The starting design was an 82-residue minibinder that laid its third and fourth helices against PurS, a subunit of phosphoribosylformylglycinamidine synthase from Archaeoglobus fulgidus.

Target sequence: MIADVYIELKEGVADPEGEATLKALRLLGFKRVKKVSTVKVFRIDIEARSREEAEREIAEMCEKLLANPVIQKYSIVWRE

Starting binder: SKELEEARRILREKGYDESIFDLYERFMNGEISKDEYVYGFDKSMFSVRAAKAAGNEEDEEILDALIEKMTEKFLYLFRKYN

This is the structural model for those sequences.
């Protein structure tokens, strides 16, 4: 089973790379862009007996390693 | 502090990245940019969490304190409303 795990900054946490990107885009003439947010994606190939088991295991990976739960949130999107 | 020195020793002895301990000062001294700090923070803290996952319960407690302290510094610097 293959999942994409999206790691994003939580609300209220500054994203300097996103802010710098927004500023650059506006200078280039893309003035209708309201916000740019950076996102990290982990593509995980996992063996599991069910999607529910795989989701539990990926959530544990996120809680223990892939995300800092104070400043980041994660979401899981299944590819297969 | 002695707790931070112990955390650094754990990372060093296990061969993990120690850059989290110097990152704040390098940013405050103008040696690295905001983007470089945020990138380095994410990478180095990932390494700390990896060390925690591989360690025993005693190391886990020490590394959790490090994670909390450095995350507080990050939030102080990079809150949305700065």
């Amino acid at each position: 089973m293959i999942a994409d795990v999206y790691i994003e900054l939580k609300e209220g946490v500054a994203d300097p790379e996103g802010e710098a990107t927004l500023k650059a885009l506006r200078l280039l003439g893309f003035k209708r862009v309201k916000k740019v947010s950076t996102v990290k994606v982990f593509r995980i190939d996992i063996e599991a007996r069910s999607r529910e088991e795989a989701e539990r295991e990926i959530a544990e990976m996120c809680e223990k390693l892939l995300a800092n739960p104070v400043i980041q949130k994660y979401s899981i999107v299944w590819r297969e | 502090s002695k707790e931070l020195e112990e955390a650094r020793r754990i990372l060093r002895e296990k061969g993990y990245d120690e850059s989290i301990f110097d990152l704040y000062e390098r940013f405050m001294n103008g040696e690295i940019s905001k983007d470089e700090y945020v990138y380095g923070f994410d990478k180095s803290m990932f390494s700390v969490r990896a060390a925690k996952a591989a360690g025993n319960e005693e190391d886990e407690e020490i590394l959790d304190a490090l994670i909390e302290k450095m995350t507080e510094k990050f939030l102080y610097l990079f809150r949305k409303y700065n």

Along binder helix 3, Lys34, Asp35 and Val38 gathered around the target's Pro16. Asp42 formed a salt bridge with target Lys40, while Phe46 and Arg49 met the target loop at Leu65. Further along that loop, Ile71 was covered by binder Phe41 and, from helix 4, Phe74 and Leu75. All structures and binding effects described here were computed, and would need confirming by experiment.

The first round made the substitution T71S in helix 4, where the threonine hydrogen-bonded to target Asn68 and rested against Val70. Affinity was expected to stay about the same, and the starting design remained the running best. Serine preserved both contacts, suggesting that the threonine's methyl group contributed little.

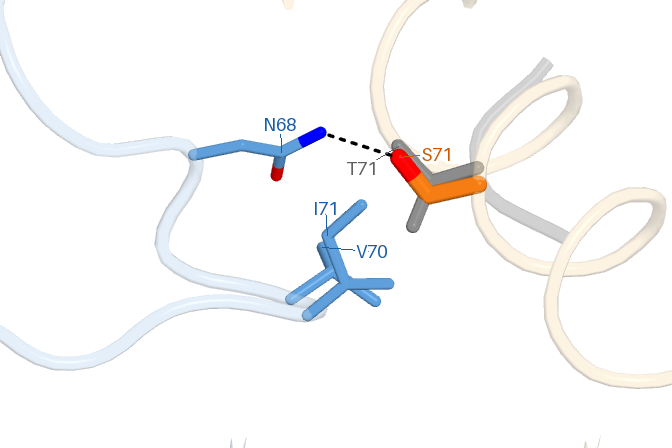
T71S beside target Asn68, Val70 and Ile71, with the old side chain in gray, the new one in orange and target residues in blue. These views use one predicted model apiece and draw its polar contacts as dashes; the discussion ignores those that don't recur across predictions.

Round two combined D35Y, R49L and A50W in helix 3. Asp35 had touched target Pro16 and bonded to the Glu17 backbone, Arg49 had bonded to the backbone of target Leu65 and leaned on Asn68, and Ala50 had grazed Leu65. The set was predicted to weaken binding greatly and was discarded. No reliable bound arrangement emerged. Leucine cannot supply arginine's hydrogen bond, and the added aromatic rings may have crowded the interface, but these effects could not be separated.

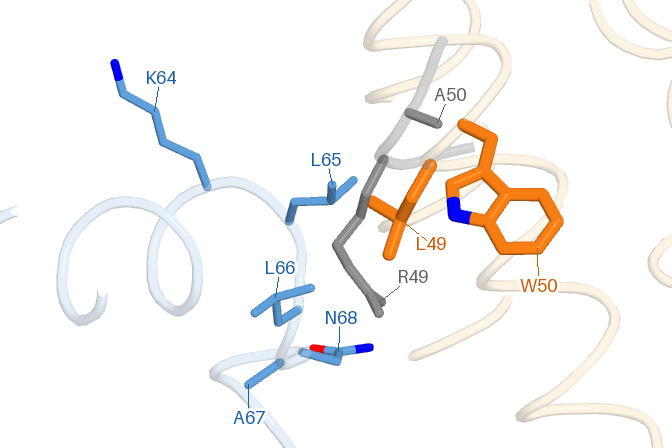
R49L and A50W beside the target stretch from Lys64 to Asn68.

In round three, R79K exchanged a helix 4 arginine that only brushed target Gly12. It was expected to reduce affinity and was not kept. The complex could not be modelled with confidence, and the arginine's marginal contact did not explain the result.

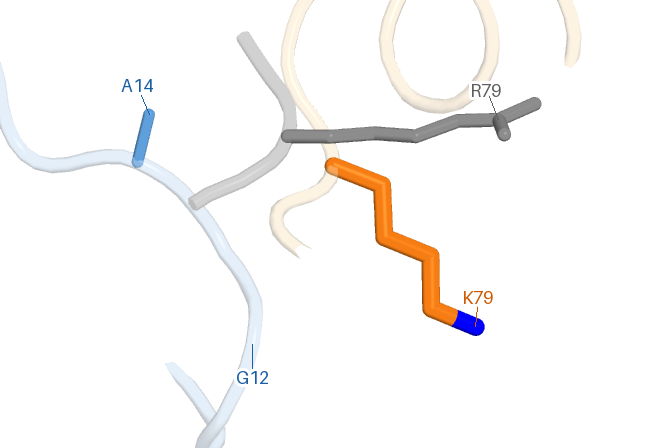
R79K near target Gly12 and Ala14.

Round four tried D35V, F78V and N82Q. Asp35 lay against target Pro16 and Glu17, Phe78 touched target Ala14 and Pro16 and shared a backbone hydrogen bond with Ala14, and the terminal Asn82 had no lasting partner. Predicted binding hardly moved, so the running best stood. Val35 kept the packing without the hydrogen bond, Val78 shifted to target Val13, and Gln82 bonded to the backbone of target Gly12. Binder Tyr81 also joined the interface, but Phe74 and Leu75 lost contacts, so gains and losses may have cancelled.

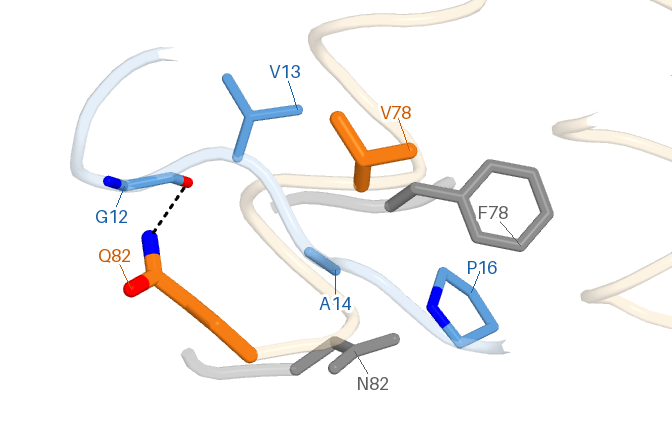
F78V and N82Q with target Gly12, Val13, Ala14 and Pro16.

Round five brought D35V, T71S and N82Q together with Y39Q. Asp35 met target Pro16 and Glu17, and Thr71 met Asn68 and Val70, whereas Tyr39 and Asn82 made no steady contact. This combination was predicted to strengthen binding, and it became the running best. Gln39, in helix 3, now hydrogen-bonded to target Glu17, against which Val35 also packed. Ser71 retained the threonine's partners, and Gln82 stayed free. A neutral amide is a good donor to a carboxylate, which made Gln39 a plausible contributor, although it was not tested alone.

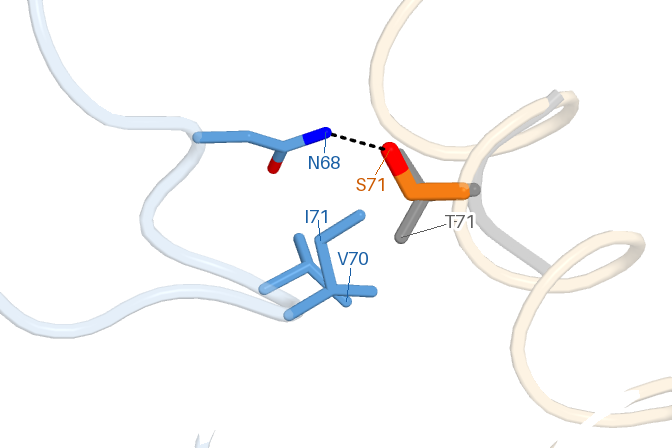
T71S with target Asn68, Val70 and Ile71.

K34L, Q39E, D42E and F74Y followed in round six. Lys34 had rested on target Pro16 and Phe74 on Ile71, while Gln39 bonded to target Glu17 and Asp42 to Lys40 and Gln72. The variant was expected to reduce affinity sharply and was dropped. Leu34 and Tyr74 kept their predecessors' packing, but Glu39 placed a negative charge beside Glu17, and Glu42 lost both the salt bridge and the hydrogen bond. Repulsion and an overlong acid were the likely causes: keeping a charge does not preserve an ion pair if an extra methylene displaces it.

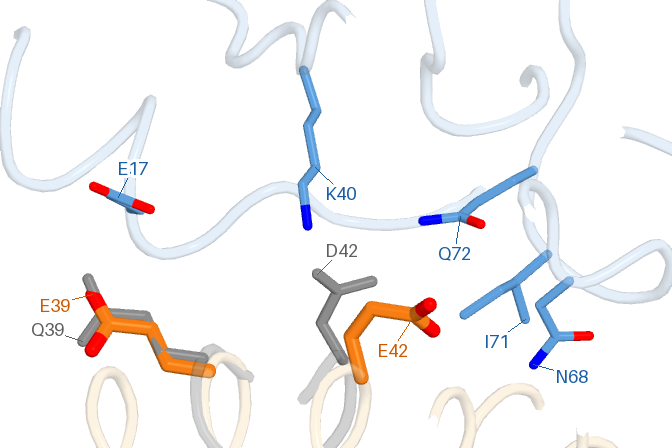
D42E and Q39E among target Glu17, Lys40, Asn68, Ile71 and Gln72.

Round seven tested F41L, replacing a helix 3 ring that lay against target Ile71. With predicted affinity essentially unchanged, the substitution was not adopted. Leu41 made no persistent contact, perhaps tolerable because helix 4 also covered Ile71.

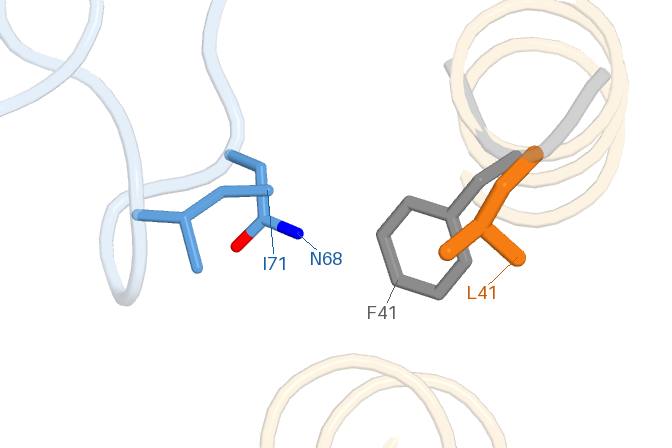
F41L near target Asn68 and Ile71.

In round eight, L75I altered a helix 4 leucine that touched target Val70 and Ile71. No appreciable change in binding was predicted, and leucine stayed. Isoleucine gave up Val70 but still reached Ile71, so either branching pattern seemed adequate for this nonpolar patch.

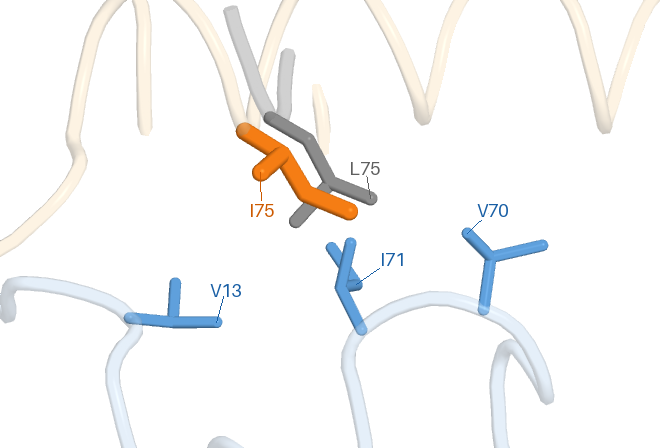
L75I with target Val13, Val70 and Ile71.

Round nine introduced V38A, F74Y and F78T. Val38 and Phe78 had both packed against target Pro16, with Phe78 also joined to Ala14 through the backbone, and Phe74 had covered target Ile71. Together they were expected to enhance affinity, and all three entered the running best. Ala38 still reached Pro16 and Tyr74 still covered Ile71, but Thr78 only skimmed Ala14, and binder Lys80 lost its backbone bond to target Gly12. The contacts did not account for the gain, though smaller side chains may have eased the fit around Pro16.

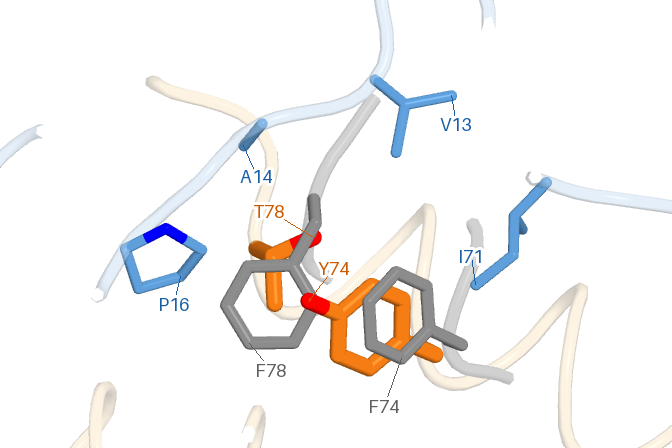
F74Y and F78T with target Val13, Ala14, Pro16 and Ile71.

Round ten applied V35K, Q39Y and T78L. In the running best, Val35 packed against target Pro16 and Glu17, while Gln39 now only grazed Glu17, as Thr78 did Ala14. Binding was predicted to weaken, and the set was left behind. Lys35 kept Glu17 but lost Pro16, Tyr39 scarcely met Glu17, and Leu78 gained Pro16. Binder Arg49 also lost a hydrogen bond it had been making to the backbone of target Ala67. These losses may have outweighed the new packing, but no single substitution could be blamed.

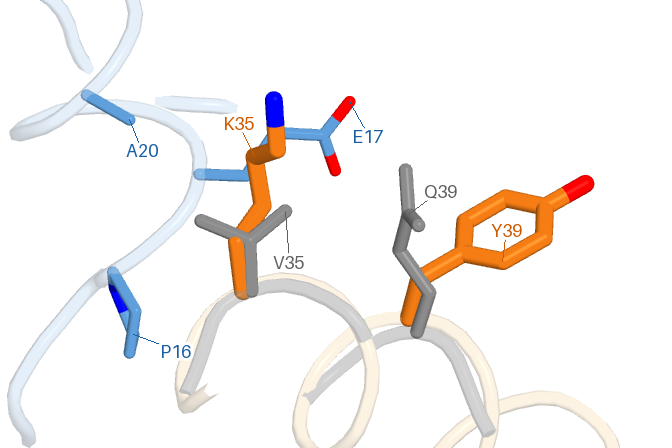
V35K and Q39Y facing target Pro16, Glu17 and Ala20.

Round eleven joined V35K with Q39N and Y74D, changing the binder pair near target Pro16 and Glu17 along with the tyrosine on target Ile71. A large reduction in affinity was expected, and the running best was retained. The binder could not be placed reliably. One reasonable inference was that a short, charged aspartate made a poor cover for nonpolar Ile71, although the other substitutions may have contributed.

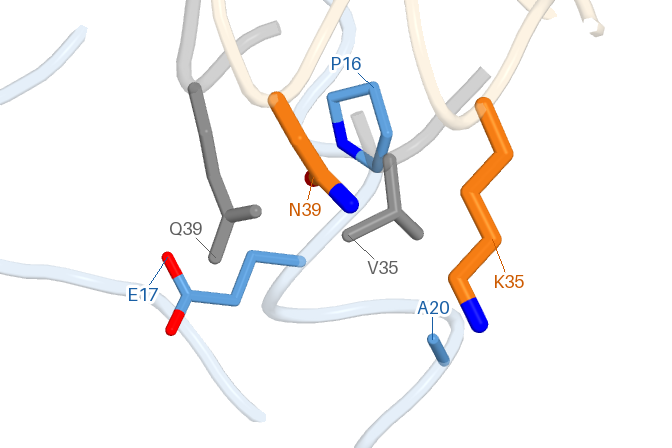
V35K and Q39N facing target Pro16, Glu17 and Ala20.

K80Y, in round twelve, replaced a helix 4 lysine that by then had no stable target contact. It left predicted binding much as before and was not carried forward. Binder Thr78 picked up target Pro16, but the tyrosine itself found no partner, consistent with a side chain outside the interface.

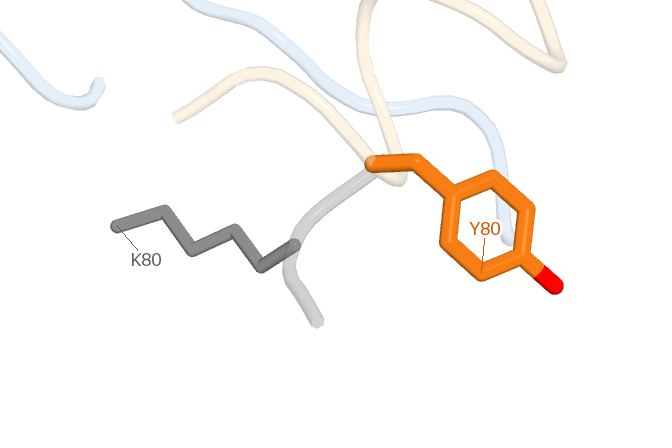
K80Y, with the old binder laid onto the new pose and no target residue close enough to draw.

Round thirteen made A54L at a helix 3 position with no steady hold on the target. This substitution was predicted to strengthen binding and joined the running best. Leu54 likewise stayed clear of the target, and the only new contact was between binder Thr78 and target Pro16. That contact had appeared without benefit in the previous round, so it was a weak explanation. Leucine may instead have steadied the binder's own fold.

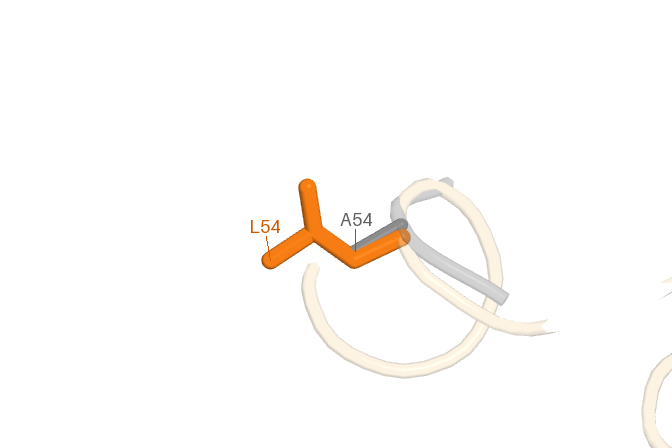
A54L, with no target residue close enough to draw.

Round fourteen combined K34L, V35K and Q39K. Lys34 and Val35 had rested on target Pro16, Val35 also touched Glu17, and Gln39 was again hydrogen-bonded to that glutamate. Expected affinity was about level, and none of the three was kept. Leu34 held Pro16, Lys35 moved to target Ala20, and Lys39 hardly reached Glu17, so neither new lysine formed a salt bridge. A new bond from binder Tyr74 to the backbone of target Ala14 may have offset the one lost.

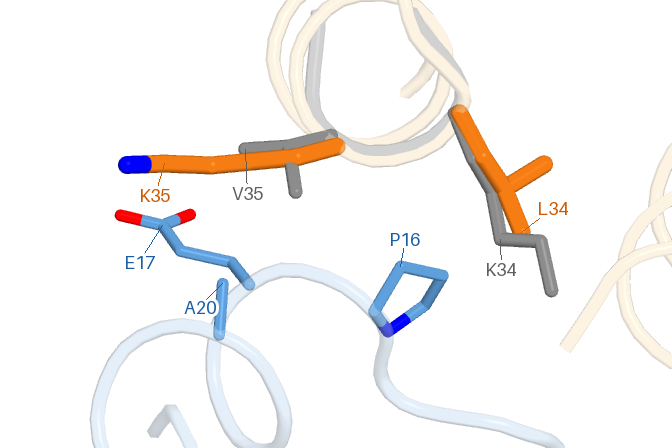
V35K and K34L beside target Pro16, Glu17 and Ala20.

The best design overall came from round thirteen and carried D35V, V38A, Y39Q, A54L, T71S, F74Y, F78T and N82Q. Its interface was modelled with confidence, and it was predicted to bind far more strongly than the starting design.

Final binder: SKELEEARRILREKGYDESIFDLYERFMNGEISKVEYAQGFDKSMFSVRAAKALGNEEDEEILDALIEKMSEKYLYLTRKYQ

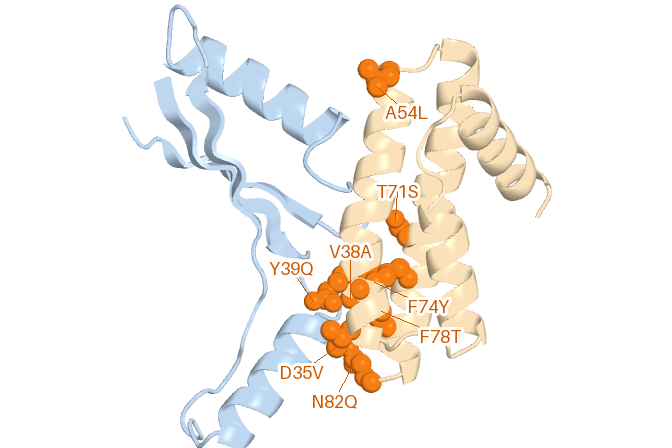
The whole final complex, with the target in pale blue, the binder in pale orange and side chains that differ from the start as orange spheres.

For this target, the predictions favored nonpolar cover flanked by well-placed polar groups. Target Ile71 was served by an aromatic ring at binder position 74 and leucine or isoleucine at 75, with more latitude at 41, while binder Phe46 covered Leu65 and Leu66. The polar anchors were Asp42 for target Lys40 and Gln72, Arg49 for the backbone of target Leu65 and Ala67, a small hydroxyl side chain at 71 for target Asn68, and neutral Gln39 for target Glu17. Around target Pro16, the favored combination was compact, with Val35, Ala38 and Thr78 beside Lys34, and leucine was preferred away from the interface at 54. The predictions argued against lysine in place of Arg79. On the less direct evidence of combined substitutions, they also argued against an acid at 39 or 74, a longer acid at 42, and removing Arg49 while adding bulky rings at 35 and 50.